The target is a TraR/DksA family transcriptional regulator from Candidatus Jorgensenbacteria.

Target sequence: MSLSEKQIKEFETRLLAEKKEIEEGIEKMRADLDFGDDTDHLDEEADETEEMTKFIGVKKPLEEKMAAIDVALERIKNGTYDKCESCGKEIELEVLEAAPESGLCKSCKIK

Starting nanobody, numbered sequentially along the chain: DVQLVESGGGLVQPGGSLRLSCAASESIAGILYMAWYRQGPGEQRELVAVIFRLGITGYADSVKGRFTISRDNAKNMVYLLMSNLRPEDTAVYYCNRSRRSPWGQGTQVTVSS

Co-folded model of the target and the binder:
């Protein structure tokens, strides 16, 4: 069963909110690393560099999720949001409710 | 500042599982992100997992696929479900809303080889 215009609009709103939150969350985490206390410790600069490396490892998957959100938003504009990118069948509502950036139906995700 | 109390650590065999809990003294519903960190002996504290207010999660490469972070805003709880534990996961685990916020005592996880 295809999604209604209302359902698609609700998913679009959620996608935009999630993208904004990821952007804000990444910036907040980065800002918290950048000389995060008021003490003037020279050794903290070295620690912040190592912490920045580990932050980048967490940041990359979040950026990949933002890219998937952008693809999903484009699919909404193109009218293909609810069609599986692999098989062309409709993506189940429960899949999109769990992960609105999904581009695959349940059976194709298993593959 | 929000007071945070970690619990659920212990001694576990490799391949085992533990669920860590983080109890907050006040509402976490509006906090942009909550995170778990860990610190091994003589090591620096490292970010392990993050969960955003809307439920979006991120994980360090070393734990991806094995650890799951979740939050229960109604109970003011953050959890870390750890599975397929390895000796290198041995550390004191901390939860926090920011590296700038005061740290709790943490909870020790020891994975014996």
């Amino acid at each position: 069963m295809s999604l209604s215009e209302k359902q698609i609009k609700e998913f679009e709103t959620r996608l935009l909110a999630e993208k904004k939150e990821i952007e804000e969350g990444i910036e907040k985490m980065r800002a918290d690393l950048d000389f995060g206390d008021d003490t003037d410790h020279l050794d903290e600069e070295a620690d912040e560099t190592e912490e920045m490396t580990k932050f980048i490892g967490v940041k990359k998957p979040l950026e990949e999720k933002m890219a998937a959100i952008d693809v999903a938003l484009e699919r909404i504009k193109n009218g293909t949001y609810d069609k599986c990118e692999s098989c062309g069948k409709e993506i189940e509502l429960e899949v999109l409710e769990a992960a609105p950036e999904s581009g695959l139906c349940k059976s194709c995700k298993i593959k | 500042d929000v007071q945070l109390v970690e619990s659920g650590g212990g001694l576990v065999q490799p391949g085992g599982s533990l669920r860590l809990s983080c109890a907050a003294s006040e509402s976490i519903a509006g906090i942009l992100y909550m995170a778990w960190y860990r610190q091994g002996p003589g090591e620096q504290r490292e970010l392990v997992a993050v969960i955003f207010r809307l439920g979006i999660t991120g994980y360090a490469d070393s734990v991806k696929g094995r650890f799951t972070i979740s939050r229960d805003n109604a109970k003011n709880m953050v959890y870390l479900l750890m599975s397929n534990l390895r000796p290198e996961d041995t550390a004191v685990y901390y939860c926090n809303r920011s590296r700038r916020s005061p740290w709790g005592q943490g909870t020790q996880v020891t994975v014996s080889s």

All structures and effects described here come from computation, and none from experiment.

The first candidate, I56R, gives a predicted loss of affinity. In the starting design, Ile56 of the binder's CDR2 rests against the target's Glu18, Ile22 and Lys65, whereas the arginine variant cannot be placed reliably. A long, positively charged side chain may be a poor match beside Ile22 and Lys65. The starting sequence remains the working design.

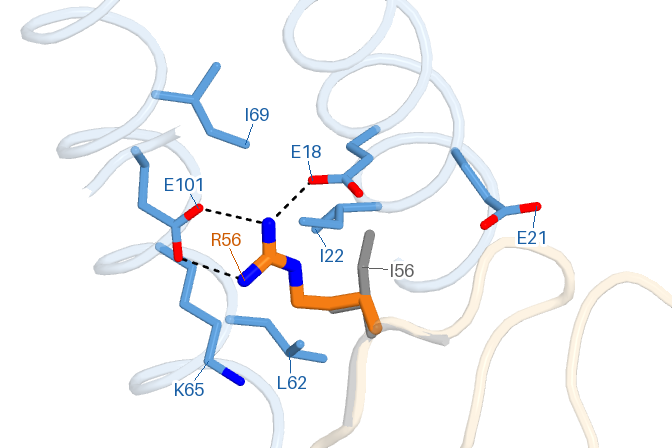
I56R near target Glu18, Ile22 and Lys65, with the old side chain gray, the new one orange and target residues blue. Only one of the repeated predictions is pictured each time, with dashes for its possible hydrogen bonds; some don't hold up in repeat predictions, and the text doesn't count them.

Once Y33F is introduced in CDR1, the modelled interaction persists essentially unaltered. Tyr33 lies against the target's Lys28 and Met29 and hydrogen-bonds to its Asp32. Phenylalanine gives up that bond but keeps the packing and adds target Gly25, suggesting that the ring matters more than the hydroxyl. The working design keeps tyrosine.

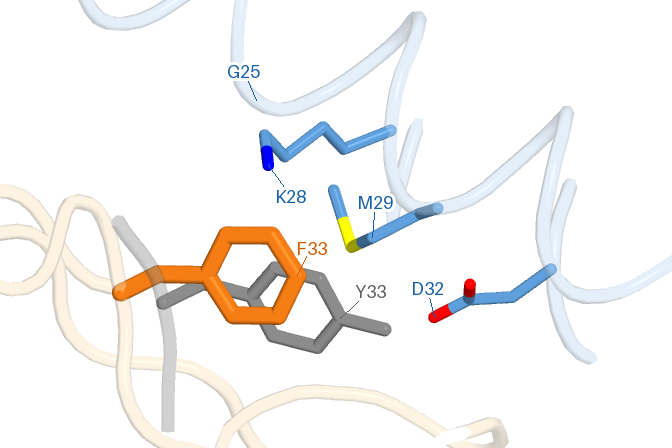
Y33F with target Gly25, Lys28, Met29 and Asp32.

With V50Y and I56N together in CDR2, computed affinity declines relative to the working design. Like valine, Tyr50 meets target Met29, and it also reaches Leu62 and Val58, hydrogen-bonding to the latter's backbone. Asn56 trades target Glu18 for Leu62 and hydrogen-bonds to Lys65, while binder Glu46 loses its packing against target Lys54. The new bonds may not repay the cost of burying polar groups, but neither replacement can be blamed individually.

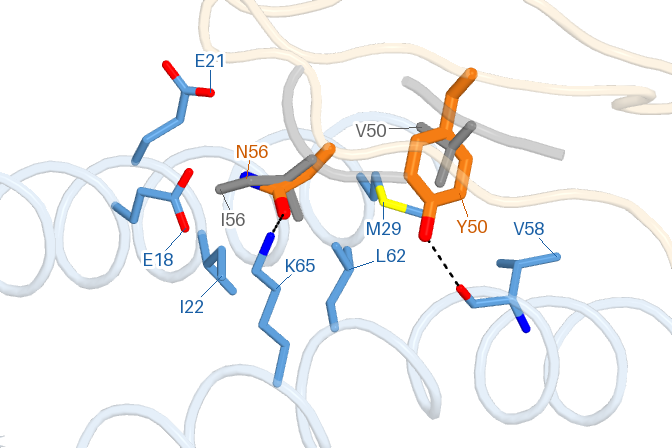
V50Y and I56N with target Ile22, Met29, Val58, Leu62 and Lys65.

Grafting I56L and G58N onto the working design greatly loosens its predicted grip, and no dependable complex emerges. Leucine keeps position 56 hydrophobic but changes its branching. Binder Gly58 only grazes the target's Val58 and Leu62, yet there may be little room for a side chain there. Either change could be responsible.

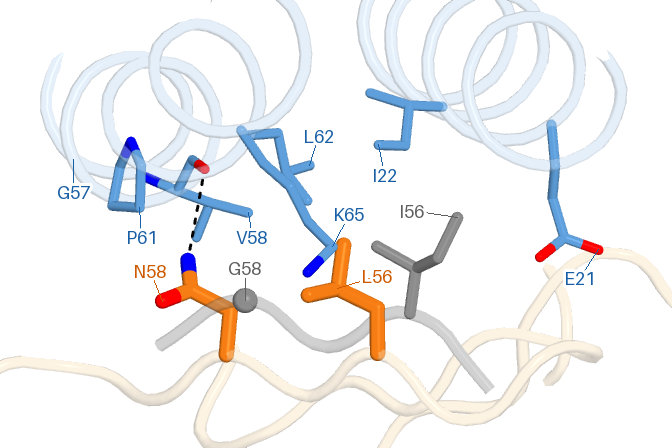
I56L and G58N with target Ile22, Val58, Leu62 and Lys65.

Candidate L32F brings a predicted drop in affinity. Leu32 of CDR1 lies along a target helix, touching Glu21, Glu24, Gly25 and Lys28, while phenylalanine retains only Glu24 and Lys28. The flat ring apparently fits less snugly over the space left by the glycine.

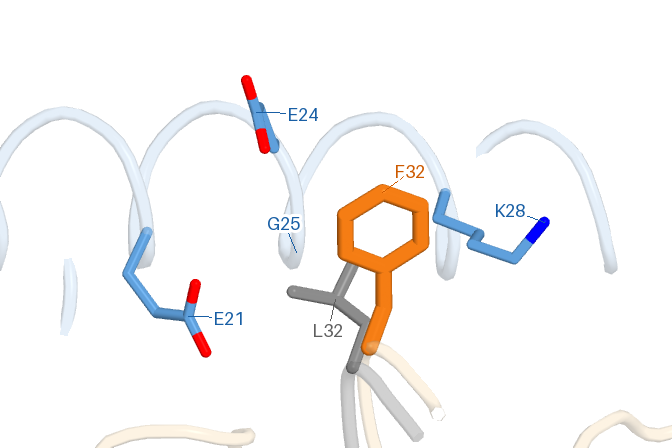
L32F with target Glu21, Glu24, Gly25 and Lys28.

Once F52E is introduced, the modelled interaction weakens sharply. Phe52 of CDR2 covers a largely nonpolar patch formed by target Ile22, Gly25, Met29 and Leu62, with Glu21 at its edge. The glutamate variant has no credible binding mode, plausibly because it would bury a negative charge next to an acidic residue.

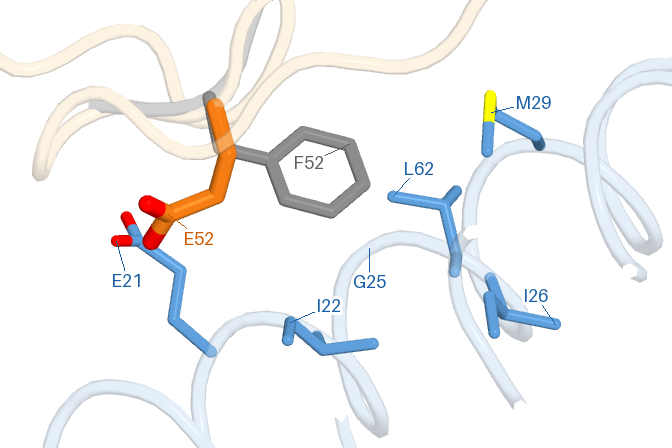
F52E laid onto the earlier design's pose, with target Glu21, Ile22, Gly25, Met29 and Leu62.

Pairing F52K with R53K sends computed affinity far below that of the working design and leaves the complex uncertain. Binder Arg53 holds target Glu21 through a salt bridge and a backbone hydrogen bond, both of which lysine could in principle preserve. That makes the charge at position 52 the likelier cause, although this pair cannot show it.

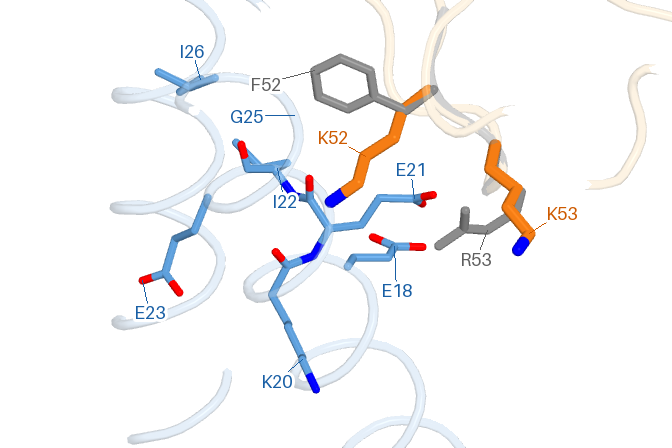
F52K and R53K laid onto the earlier design's pose, with target Glu18, Glu21, Ile22 and Gly25.

Placing F52R alone in the working design greatly loosens its predicted grip, again without a trustworthy placement. Arginine might seem a natural partner for target Glu21, but it has to replace a ring lying against Ile22, Met29 and Leu62. This site appears to reject charge of either sign.

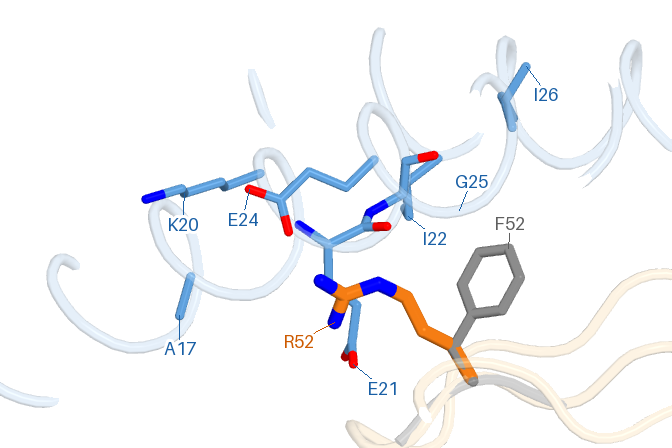
F52R laid onto the earlier design's pose, with target Glu21, Ile22 and Gly25.

The candidate combining R53N and Y59I in CDR2 is predicted to bind about as well as the working design. Asn53 loses the salt bridge to target Glu21 but keeps the backbone hydrogen bond, so the charge pair looks dispensable in this combination. Ile59, like the tyrosine before it, only skims the target's Gly57 and Val58. Neither replacement is carried forward.

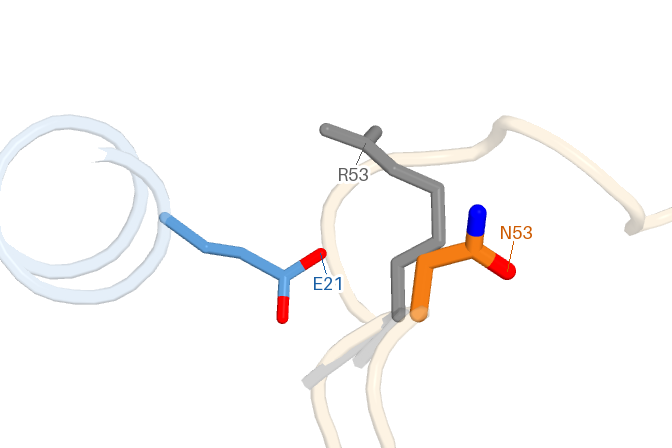
R53N with target Glu21.

With L54D in place, the modelled interaction becomes much weaker. Leu54 of CDR2 nestles against target Ala17, Glu18 and Glu21 and makes a backbone hydrogen bond to Glu21. The aspartate variant cannot be positioned with confidence, probably because it removes hydrophobic cover and sets a carboxylate among glutamates.

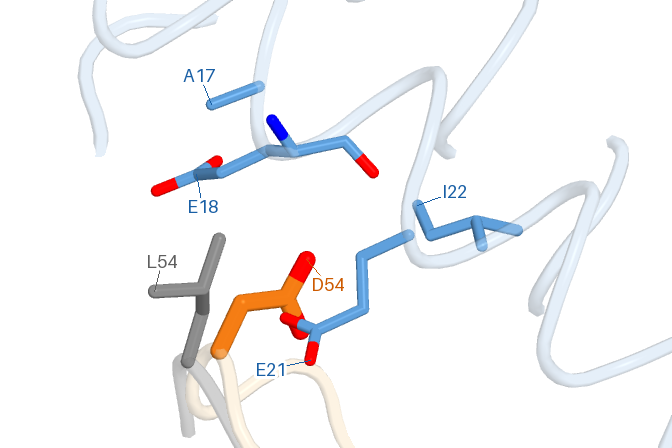
L54D laid onto the earlier design's pose, with target Ala17, Glu18, Glu21 and Ile22.

In silico, the Y59V variant's affinity is on par with the working design. Tyrosine and valine both make only glancing contact with target Gly57, Val58 and Pro61, so shrinking the side chain seems to cost little. Tyr59 stays in the working design.

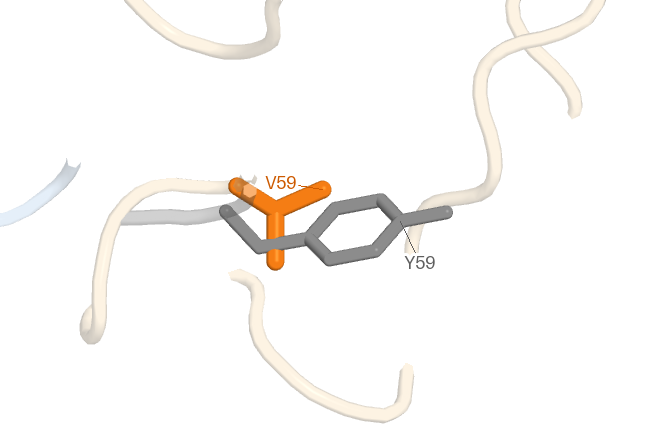
Y59V, with no target residue close enough to be drawn.

Grafting R53F onto the working design loosens its predicted grip severely, and no reliable complex is found. Loss of the salt bridge to target Glu21 is unlikely to be the whole explanation, since the Asn53 candidate also lacks it. A bulky nonpolar ring may suit this charged spot poorly, or may disturb the loop's backbone hydrogen bond.

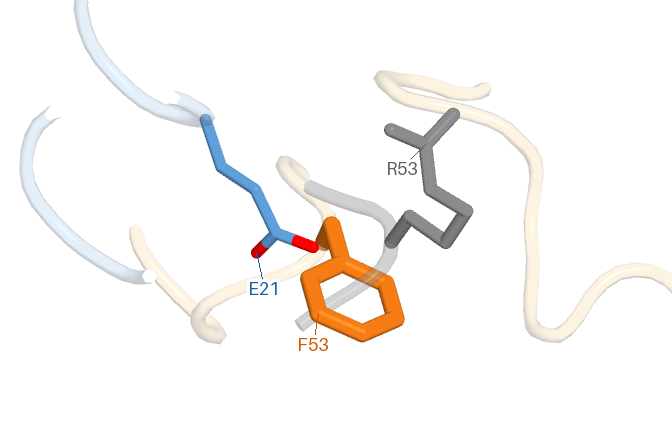
R53F with target Glu21.

Together, F52Y and the CDR3 replacement R99N give a predicted loss of affinity. Tyr52 retains target Gly25 and Leu62 but leaves Glu21, Ile22 and Met29. Asn99 touches target Asp32, giving up arginine's contact with Leu33 and salt bridge to Glu51. Binder Ser98 also loses its hydrogen bond to Asp32, and packing by binder Leu32 and Leu54 thins. The loss cannot be assigned to either replacement alone.

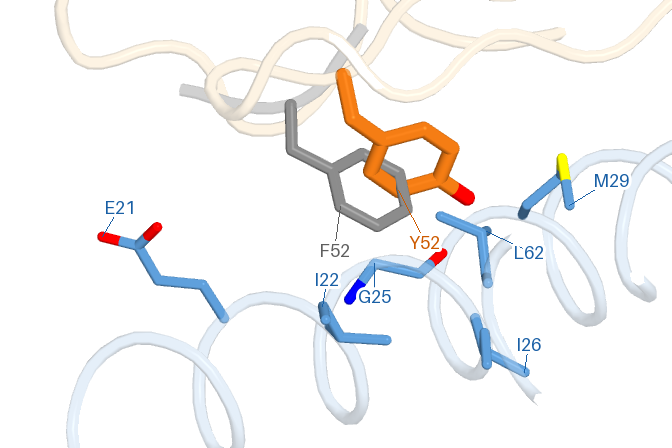
F52Y with target Glu21, Ile22, Gly25, Met29 and Leu62.

Once T57P is introduced in CDR2, the modelled interaction strengthens. Threonine and proline both only brush target Leu62, so the contacts do not explain the gain. Proline restricts backbone motion and may hold the loop in a favorable shape. This candidate becomes the working design.

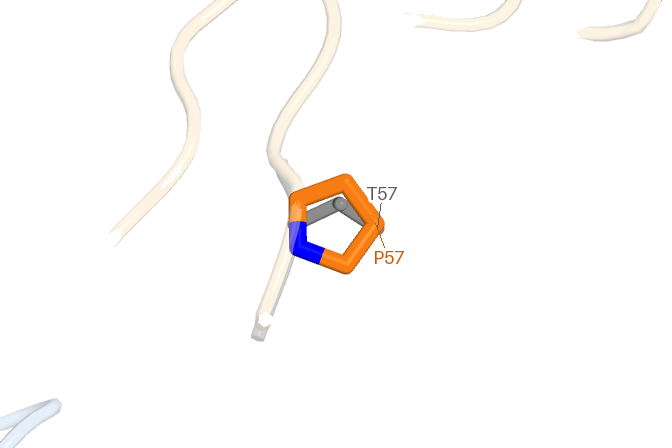
T57P, with no target residue close enough to be drawn.

With Y59W and the CDR3 replacement S98G, computed affinity improves over the working design. Where tyrosine is marginal, Trp59 settles against target Pro61, and binder Val50 gains contact with target Val58. Gly98 gives up serine's hydrogen bond to target Asp32, and binder Arg100 loses some packing there. Aromatic rings sit well on proline, making tryptophan a plausible source of the gain, though it is not tested alone. Both replacements are carried forward.

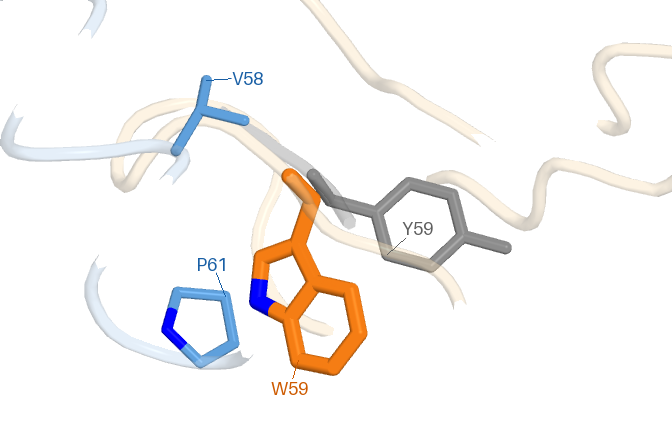
Y59W with target Val58 and Pro61.

Adding F52P and R100E to the working design greatly loosens its predicted grip, leaving no convincing binding mode. Proline would cover less of the nonpolar patch and could distort CDR2. Arg100 of CDR3 sits near the target's like-charged Lys28, but also forms a salt bridge with its Asp32 and leans on its Phe35. Glutamate might suit the lysine while repelling the aspartate. Either replacement could account for the result.

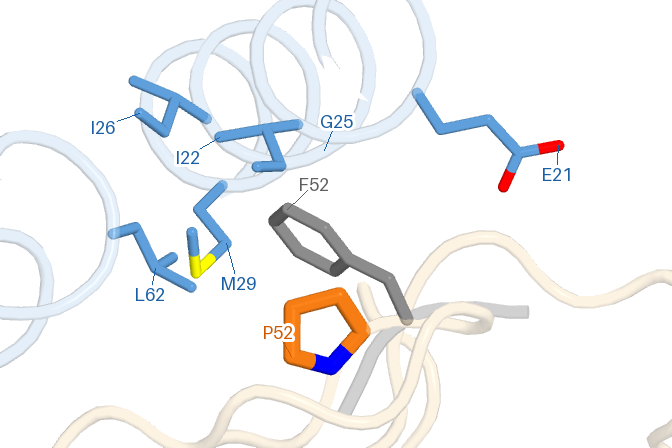
F52P with target Glu21, Ile22, Gly25, Met29 and Leu62.

Candidate F52L yields a predicted gain in affinity. Leu52 keeps target Glu21 and Ile22 but no longer reaches Gly25, Met29 or Leu62, so the contacts alone do not account for the improvement. A smaller side chain that is still hydrophobic may let the loop seat with less strain. Leu52 joins the working design.

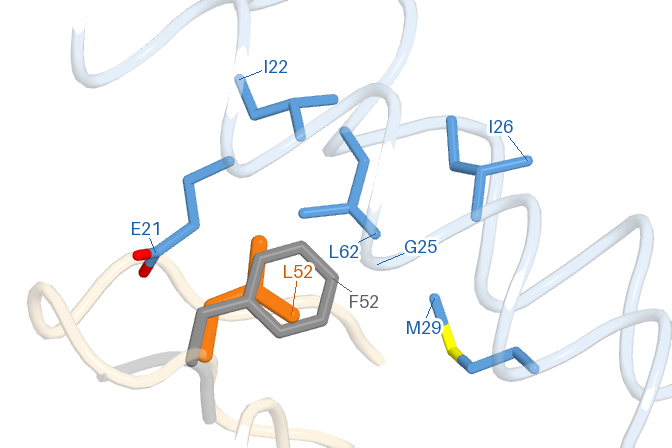
F52L with target Glu21, Ile22, Gly25, Met29 and Leu62.

Once L52F and R100Q are introduced, the modelled interaction weakens. Phe52 recovers target Gly25, Met29 and Leu62, and binder framework Gln44 picks up target Asp47. Gln100 avoids the like charge of target Lys28 but loses the Asp32 salt bridge and the Phe35 contact. Reverting to phenylalanine is already expected to cost affinity, so the glutamine's own effect is unclear. Neither replacement is kept.

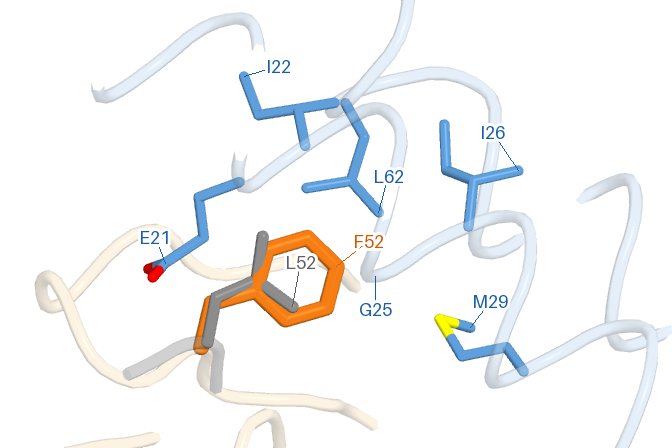
L52F with target Glu21, Ile22, Gly25, Met29 and Leu62.

The best design overall carries F52L, T57P, Y59W and S98G. It has a confidently modelled interface and is predicted to bind far better than the starting nanobody.

Final sequence: DVQLVESGGGLVQPGGSLRLSCAASESIAGILYMAWYRQGPGEQRELVAVILRLGIPGWADSVKGRFTISRDNAKNMVYLLMSNLRPEDTAVYYCNRGRRSPWGQGTQVTVSS

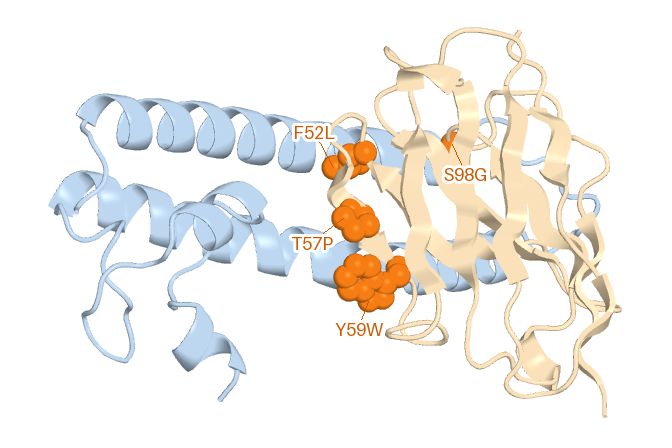
The whole final complex, with the target pale blue, the binder pale orange and side chains that differ from the start as orange spheres.

The predictions favor a binder that lays compact hydrophobic side chains along the target helix from Glu18 to Met29. Leucine is the best residue tried at binder position 52, phenylalanine is workable, and every candidate with a charge there fares much worse. They also favor keeping binder Leu32 over target Gly25, Leu54 beside target Glu18 and Glu21, and Ile56 against target Ile22. Binder position 33 accepts either tyrosine or phenylalanine. Position 53 appears to suit a polar residue, with arginine or asparagine preserving the backbone hydrogen bond to target Glu21.

Toward the edge, the models favor binder Pro57, and Trp59 against target Pro61 in combination with Gly98. Salt bridges surround the core, joining binder Glu46, Asp61, Arg99 and Arg100 to target Lys54, Lys60, Glu51 and Asp32, respectively. These are reasonable to retain, though none is tested in isolation.

The predictions argue against aspartate at binder position 54, arginine at 56, and phenylalanine at 32 or 53. On this target, extra contacts alone are a poor guide to predicted affinity, and a well-fitting nonpolar side chain can outperform a larger one.